Nanobody substitutions against ribosomal silencing factor RsfS

The target is ribosomal silencing factor RsfS from Clostridia: MTSLDMTKKIASVLDAKKAQDIKAIRISKVTSIADYFIIASATNTTQVKALADEVEDQMTKLGYEPKAVEGYVSASWIVLDYYDVIVHIFCGDIREFYSLERLWSDGDSVDLSDVLTED

The starting nanobody, numbered sequentially along its chain: QVQLVESGGGLVQAGGSLRLSCAASESLSDFDVMGWFRQAPGPEREFVATILDDGDRTYYRNSVKGRFTISRDNAKNTVYLQMNNMKPEDTAVYYCAAVIYDRRYPSPEKLYWGQGTQVTVSS

Predicted starting complex, target first:
């Protein structure tokens, strides 16, 4: 599975689990750390954990394990590191405070319209 | 060990002004972002303002735009929140927050909070 295919798969999983404001940024031209950030929001820490759990479960079924999971206990901001694809799940207003879209504006927005339902 | 210490809270009449300070134990150049949250009695902390690593790009909660200004002084390792035309709805504990730059990718393990300063706006 390519990193773009993985990004779109994770976006569809997040969408099915009712994550809010799902976006992806291609960062491969900006840094060598990874190819994509995928970003979503939830309204409370229970939902943030549920989203992270579902992403990990679905990715494990496809044969992919994360390199790291950070922030899970507090769940104000969870990172799932899938090597070339980094998943960021924010609770509430943390996303406004630390806006990856603003800090990583040199990256390219990824068109997710083929995998997201309309809101 | 990053420490953020807020000061400048207190009681102010509606329409008045107050300036909050957040002194950081590290150089401000070590942070991706710094900013302010607030928590009224009851619900969750809400975002107020952020200032990015260039010291120039700033972003605000809609309800405070035009009234609040975030700024920083690199020489003093301090971030400020100037609060003008204050309203009773601004009453809250105000928290400074910061994220340290990480060479990998942004990480919640680099997010730090101050202990908070009380701001009370009387009508």
């Amino acid at each position: 599975m390519t990193s773009l295919d993985m990004t779109k798969k994770i976006a569809s999983v997040l969408d099915a689990k009712k994550a809010q404001d799902i976006k992806a940024i291609r960062i491969s031209k900006v840094t060598s750390i990874a190819d994509y950030f995928i970003i979503a929001s939830a309204t409370n820490t229970t939902q943030v954990k549920a989203l992270a759990d579902e992403v990990e479960d679905q990715m494990t079924k496809l044969g992919y394990e994360p390199k790291a999971v950070e922030g899970y206990v507090s769940a104000s901001w969870i990172v799932l590191d899938y090597y070339d694809v980094i998943v960021h799940i924010f609770c509430g207003d943390i996303r406004e405070f630390y806006s990856l879209e603003r800090l990583w504006s040199d990256g390219d927005s990824v068109d997710l319209s083929d995998v997201l339902t309309e809101d | 060990q990053v420490q953020l210490v807020e000061s400048g809270g207190g009681l102010v009449q509606a329409g008045g002004s107050l300036r909050l300070s957040c002194a950081a134990s590290e150089s401000l150049s070590d942070f991706d972002v710094m900013g302010w949250f607030r928590q009224a009695p009851g619900p969750e902390r809400e975002f107020v303002a952020t200032i990015l690593d260039d010291g120039d790009r700033t972003y605000y909660r809609n309800s405070v735009k035009g009234r609040f200004t975030i700024s920083r002084d690199n020489a003093k390792n301090t971030v400020y929140l100037q609060m003008n035309n204050m309203k009773p709805e601004d009453t809250a504990v105000y928290y400074c927050a910061a994220v340290i730059y990480d060479r990998r990718y942004p990480s919640p393990e680099k997010l730090y909070w101050g202990q908070g300063t009380q701001v009370t706006v009387s009508s």

Every structure and binding change here comes from a computed prediction of the variant's interface, not from measurement.

Round 1. The substitution is R103→G, in CDR3, and predicted binding is improved. Both the arginine and the glycine only graze target I33, but nearby binder Y105 now packs against that residue. Removing a long side chain and freeing the backbone may let the loop settle against the target. This variant becomes the parent.

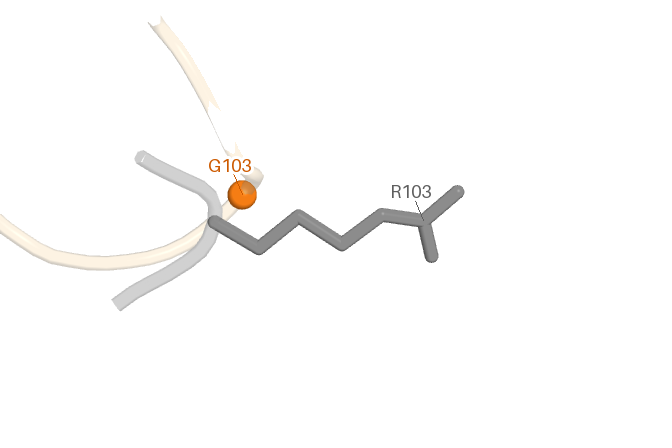
R103→G, with no target residue near enough to draw; in the close-ups, old side chains are gray, new ones orange and target residues blue. Only one of the repeated predictions is pictured each time, with dashes for its possible hydrogen bonds; some don't hold up in repeat predictions, and the text doesn't count them.

Round 2. With D32→I/M34→I, both in CDR1, the modelled interaction gets weaker. D32 packs against target Y98 and hydrogen-bonds to it. Isoleucine keeps the packing and reaches target L103, but its side chain cannot form the bond. Position 34 only brushes target F97 either way, while binder V99 loses its contact with that ring. The missing hydrogen bond is a plausible cause, though the two substitutions cannot be separated. The parent stays.

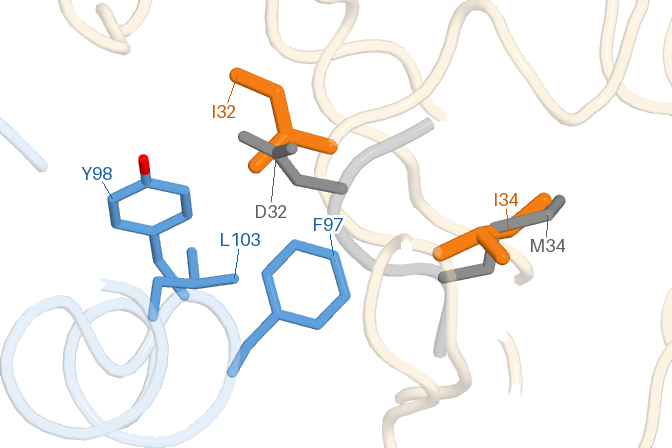
D32→I/M34→I with target F97, Y98 and L103.

Round 3. S107→W, in CDR3, is expected to give a much weaker binder. The serine hydroxyl donates a hydrogen bond to target E70, whereas tryptophan just lies against E70 and G71. The effects spread: binder D32 and V33 both lose target Y98, and binder Y101 moves in to bond with the Y98 backbone and touch target L100 and L103. This suggests that the large ring shifts how the loops sit. Serine is kept.

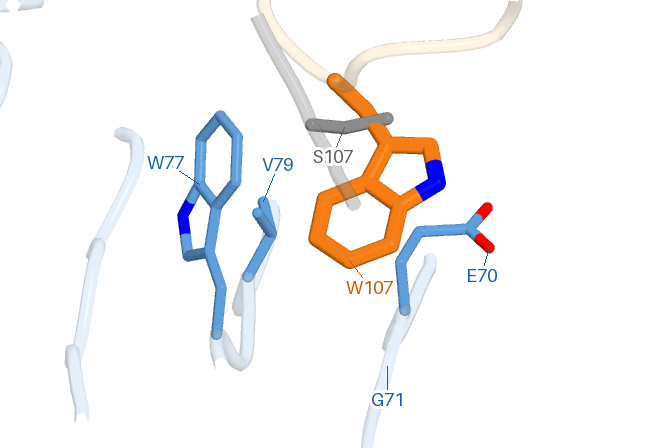
S107→W with target E70, G71, W77 and V79.

Round 4. L52→M/P108→L changes CDR2 and CDR3 together, and predicted binding is sharply reduced. In the parent, L52 rests on target L103, and P108 fits against target E70, G71, W77 and V79. The variant cannot be placed reliably on the target, so there are no new contacts to interpret and no way to divide the blame. Neither substitution is retained.

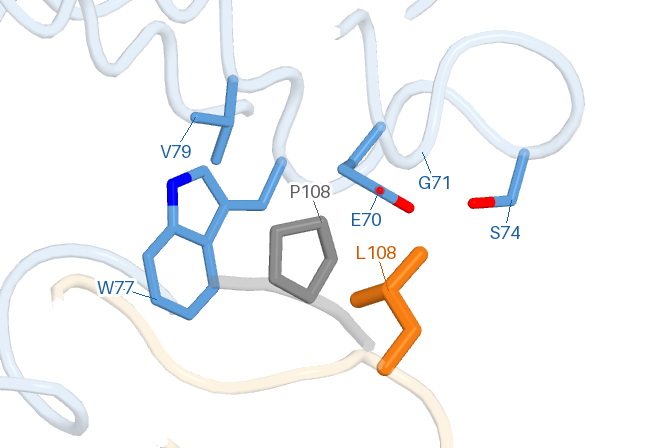
P108→L with target E70, G71, S74, W77 and V79.

Round 5. For P108→V alone, the modelled interaction gets much weaker. Valine keeps only the contact with target G71, giving up E70, W77 and V79. As in round 3, binder D32 and V33 let go of target Y98 while binder Y101 moves in. Valine is close to proline in size, so the ring's shape and its restraint on the CDR3 backbone probably matter. The parent is unchanged.

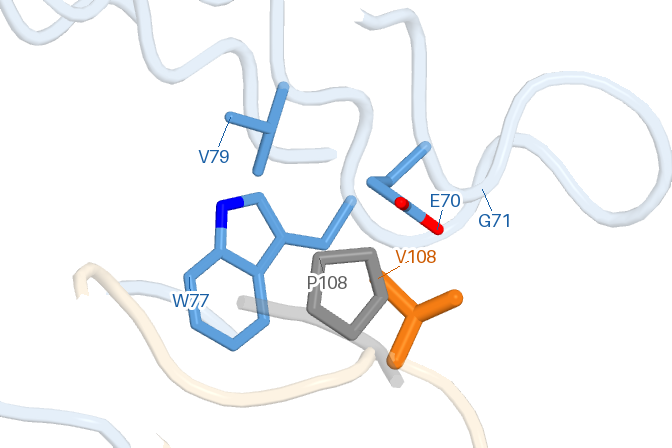
P108→V with target E70, G71, W77 and V79.

Round 6. P108→F puts an aromatic ring at the same position, and the result is expected to be a far weaker binder. Phenylalanine might seem a natural partner for target W77, yet it makes no consistent contact with the target at all. Binder D32 and V33 again lose target Y98, with binder Y101 engaging instead, which points to a similar rearrangement. Proline stays.

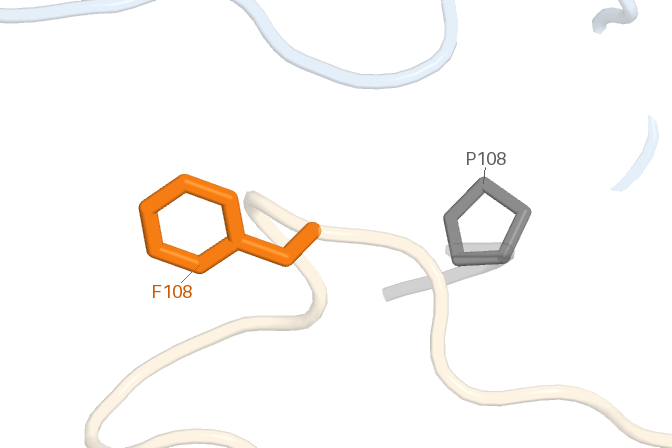
P108→F, with the old binder overlaid on the new pose and no target residue close enough to show.

Round 7. The pair V33→H/Y105→D, in CDR1 and CDR3, greatly reduces predicted binding. In the parent, V33 sits against target F97, Y98 and L103, while Y105 covers target I33, F37, V79, D81 and I86 and hydrogen-bonds to D81. No dependable pose emerges for the variant. Histidine would bring polarity into a hydrophobic patch, and aspartate would put negative charge near target D81 and E70. Either could be responsible, and both are dropped.

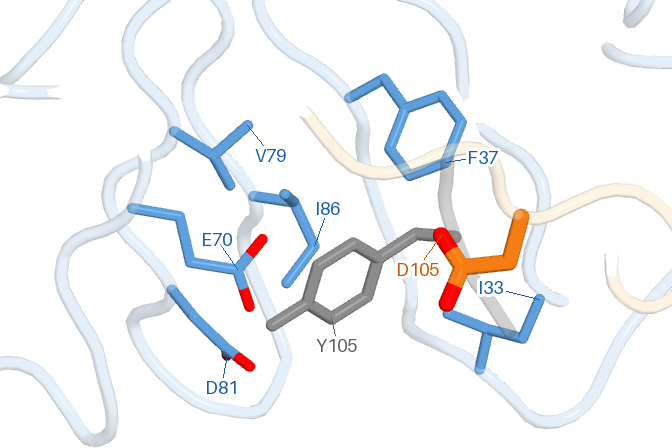
Y105→D with target I33, F37, E70, V79, D81 and I86.

Round 8. With P108→W, the modelled interaction is much weaker than the parent's. Tryptophan does reach target E70, G71 and W77, but misses V79. The familiar exchange follows, with binder Y101 taking over target Y98 from D32 and V33. Retaining most of proline's neighbours is apparently not enough without the loop geometry it supports, so the parent stands.

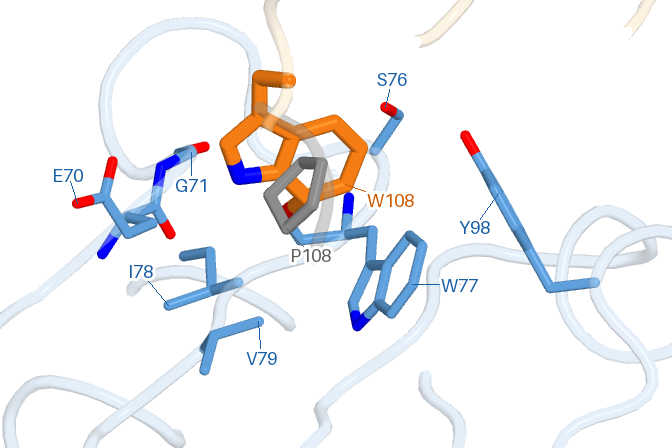
P108→W with target E70, G71, S76, W77, I78, V79 and Y98.

Round 9. Y105→R, in CDR3, is expected to make a stronger binder. Arginine gives up the tyrosine's packing on target I33, F37 and V79 but stays against D81 and I86. In place of the hydrogen bond to D81, it forms salt bridges with both D81 and E70. Next door, binder P106 gains contacts with target F37 and H88. A long, positive side chain seems to suit these two acidic residues better than an aromatic one. This is the new parent.

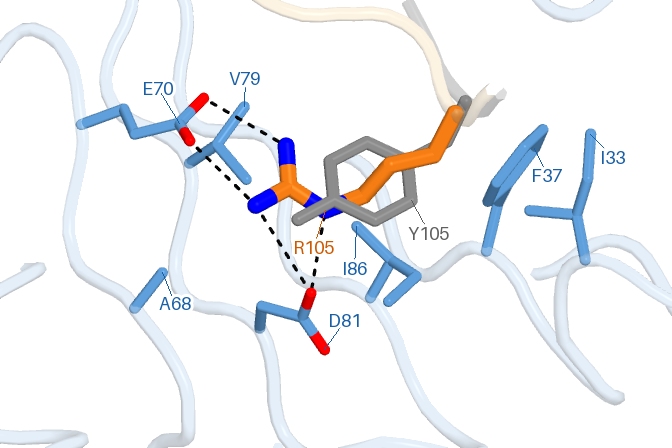
Y105→R with target I33, F37, A68, E70, V79, D81 and I86.

Round 10. D53→I/Y59→W makes two changes in CDR2, and the modelled interaction gets stronger. Position 53 has no lasting target contact with either side chain. Y59 packs only against target R102, whereas tryptophan spans S99, R102 and L103 and hydrogen-bonds to the backbone of target E96. The broader ring and its NH donor offer a likely explanation, but neither substitution is tested alone, so I53 may contribute indirectly. Both are carried forward.

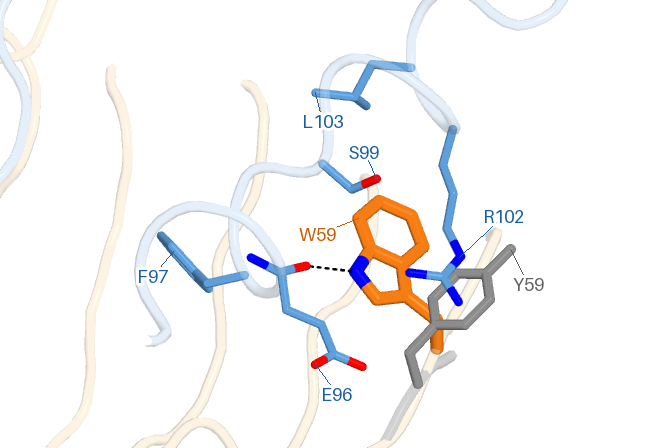
Y59→W with target E96, F97, S99, R102 and L103.

Round 11. After R105→Y/L111→F, both in CDR3, predicted binding is greatly reduced. Tyrosine recovers its earlier packing and its hydrogen bond to target D81, at the cost of both arginine salt bridges, although binder R104 now pairs with target E70. L111 only skims target I94 and F97, while phenylalanine presses on both and on W77, and binder V99 loses F97. Round 9 suggests that the reversion accounts for some of the drop, and crowding around F97 may add to it. The parent is kept.

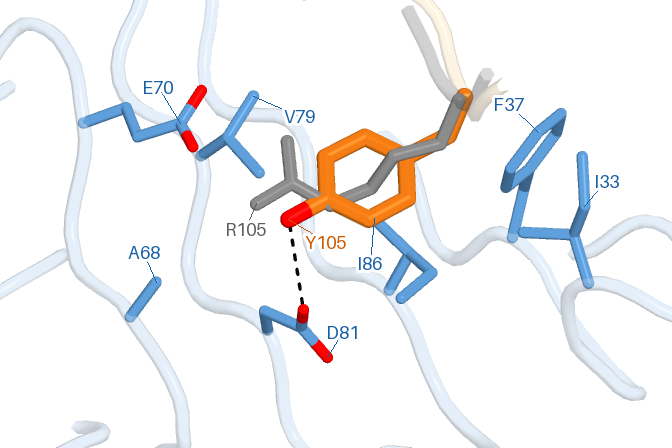
R105→Y with target I33, F37, A68, E70, V79, D81 and I86.

Round 12. The variant V33→I/T50→Q, altered in CDR1 and CDR2, is expected to be a much weaker binder. Isoleucine holds target F97 and Y98 but loses L103. Glutamine still touches F97 but lacks threonine's hydrogen bond to its backbone. Binder R57 and W59 also lose their bonds to the backbone of target R102 and E96, and W59 leaves S99. One or both larger side chains may push CDR2 out of position, which a new contact between binder P106 and target W104 does not offset. Neither is adopted.

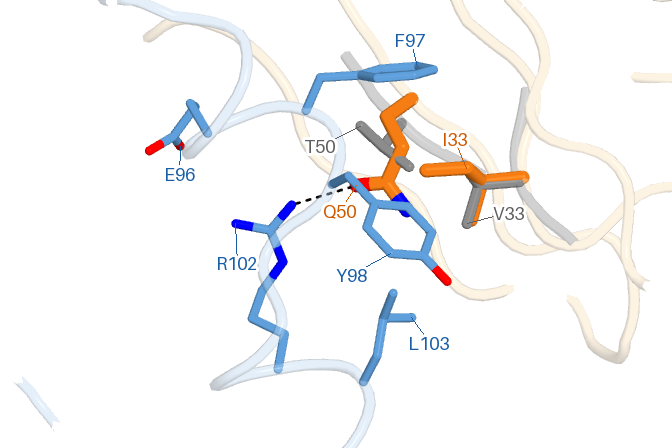
V33→I/T50→Q with target E96, F97, Y98, R102 and L103.

Round 13. G35→T, in CDR1, makes the modelled interaction far weaker. Glycine hardly touches target F97. Threonine packs against it, as binder L111 now does, but binder T50 and A97 both lose their hold on the ring. The space left by glycine appears to be part of the pocket for F97, so filling it disrupts the fit. Glycine remains.

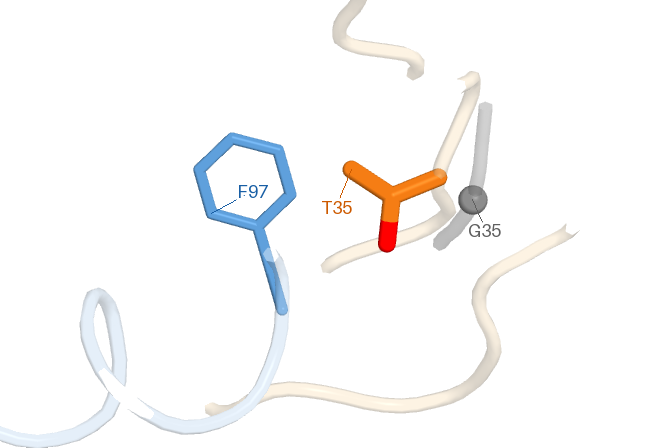
G35→T with target F97.

Round 14. P108→F is tried on the current parent, and predicted binding is severely reduced. Proline still fits against target E70, G71, W77 and V79, while the phenylalanine variant yields no trustworthy pose. The substitutions acquired since round 6 evidently do not make this one tolerable, and it is discarded.

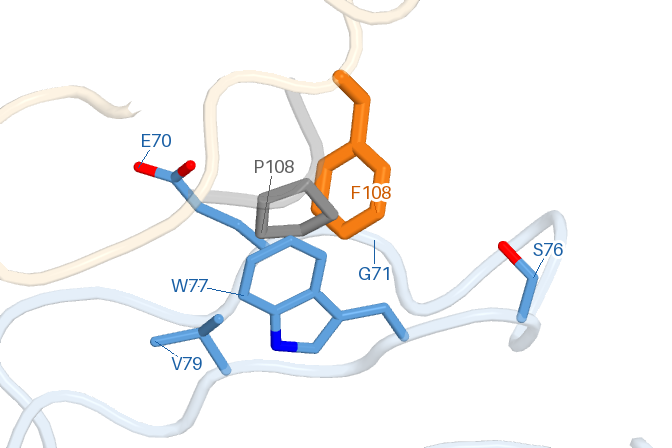
P108→F with target E70, G71, S76, W77 and V79.

Round 15. P106→W, in CDR3, is expected to give a weaker binder. Proline nestles among target F37, W77, H88, Y98 and L100. Tryptophan keeps F37 and H88 but trades the others for I33, V79 and I86, moving into the area that position 105 occupies. Binder R105 loses both salt bridges and bonds through its backbone to target Y98, while binder R104 picks up target E70. The large ring probably displaces the arginine, and the parent is retained.

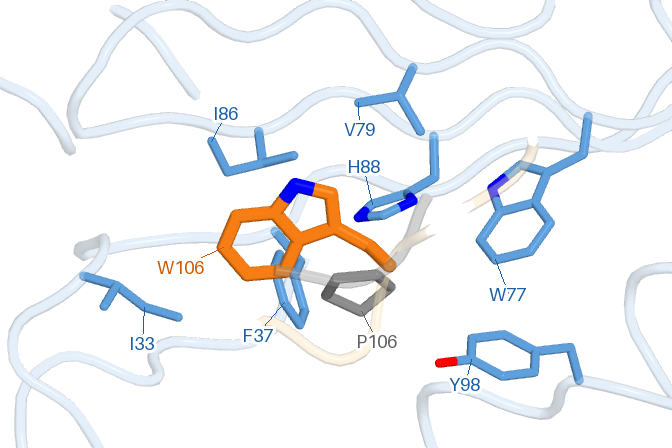
P106→W with target I33, F37, W77, V79, I86, H88 and Y98.

The best design is the one from round 10, carrying D53→I/Y59→W/R103→G/Y105→R. Its modelled interface is confident, and it is expected to be a much stronger binder than the starting nanobody.

Its sequence is: QVQLVESGGGLVQAGGSLRLSCAASESLSDFDVMGWFRQAPGPEREFVATILIDGDRTWYRNSVKGRFTISRDNAKNTVYLQMNNMKPEDTAVYYCAAVIYDGRRPSPEKLYWGQGTQVTVSS

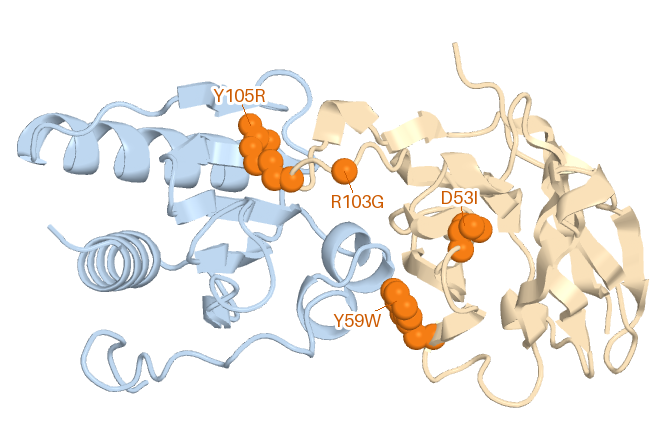
The final complex, with the target pale blue, the binder pale orange and the side chains that differ from the start as orange spheres.

For this target, the predictions favor a close fit around its F97 and Y98. Binder V33, F37, F47, T50, A97 and V99 surround F97, with G35 leaving room for it, and D32 hydrogen-bonds to Y98. On the same helical stretch, binder R61 pairs with target D93, W113 covers I94, L52 meets L103 and R57 bonds to the R102 backbone. Tryptophan at binder position 59, tested only alongside I53, adds broad packing and another backbone hydrogen bond.

On the target's strands, the predictions favor a positive side chain at binder 105 to bridge target E70 and D81, a small hydrogen-bond donor at 107, and prolines at 106 and 108 against target W77. Glycine is preferred to arginine at binder 103. Avoid replacing P108, adding bulk at 35, 106 or 107, and, on the less certain evidence of paired substitutions, placing an acid at 105 or giving up the hydrogen bonds from D32 and T50.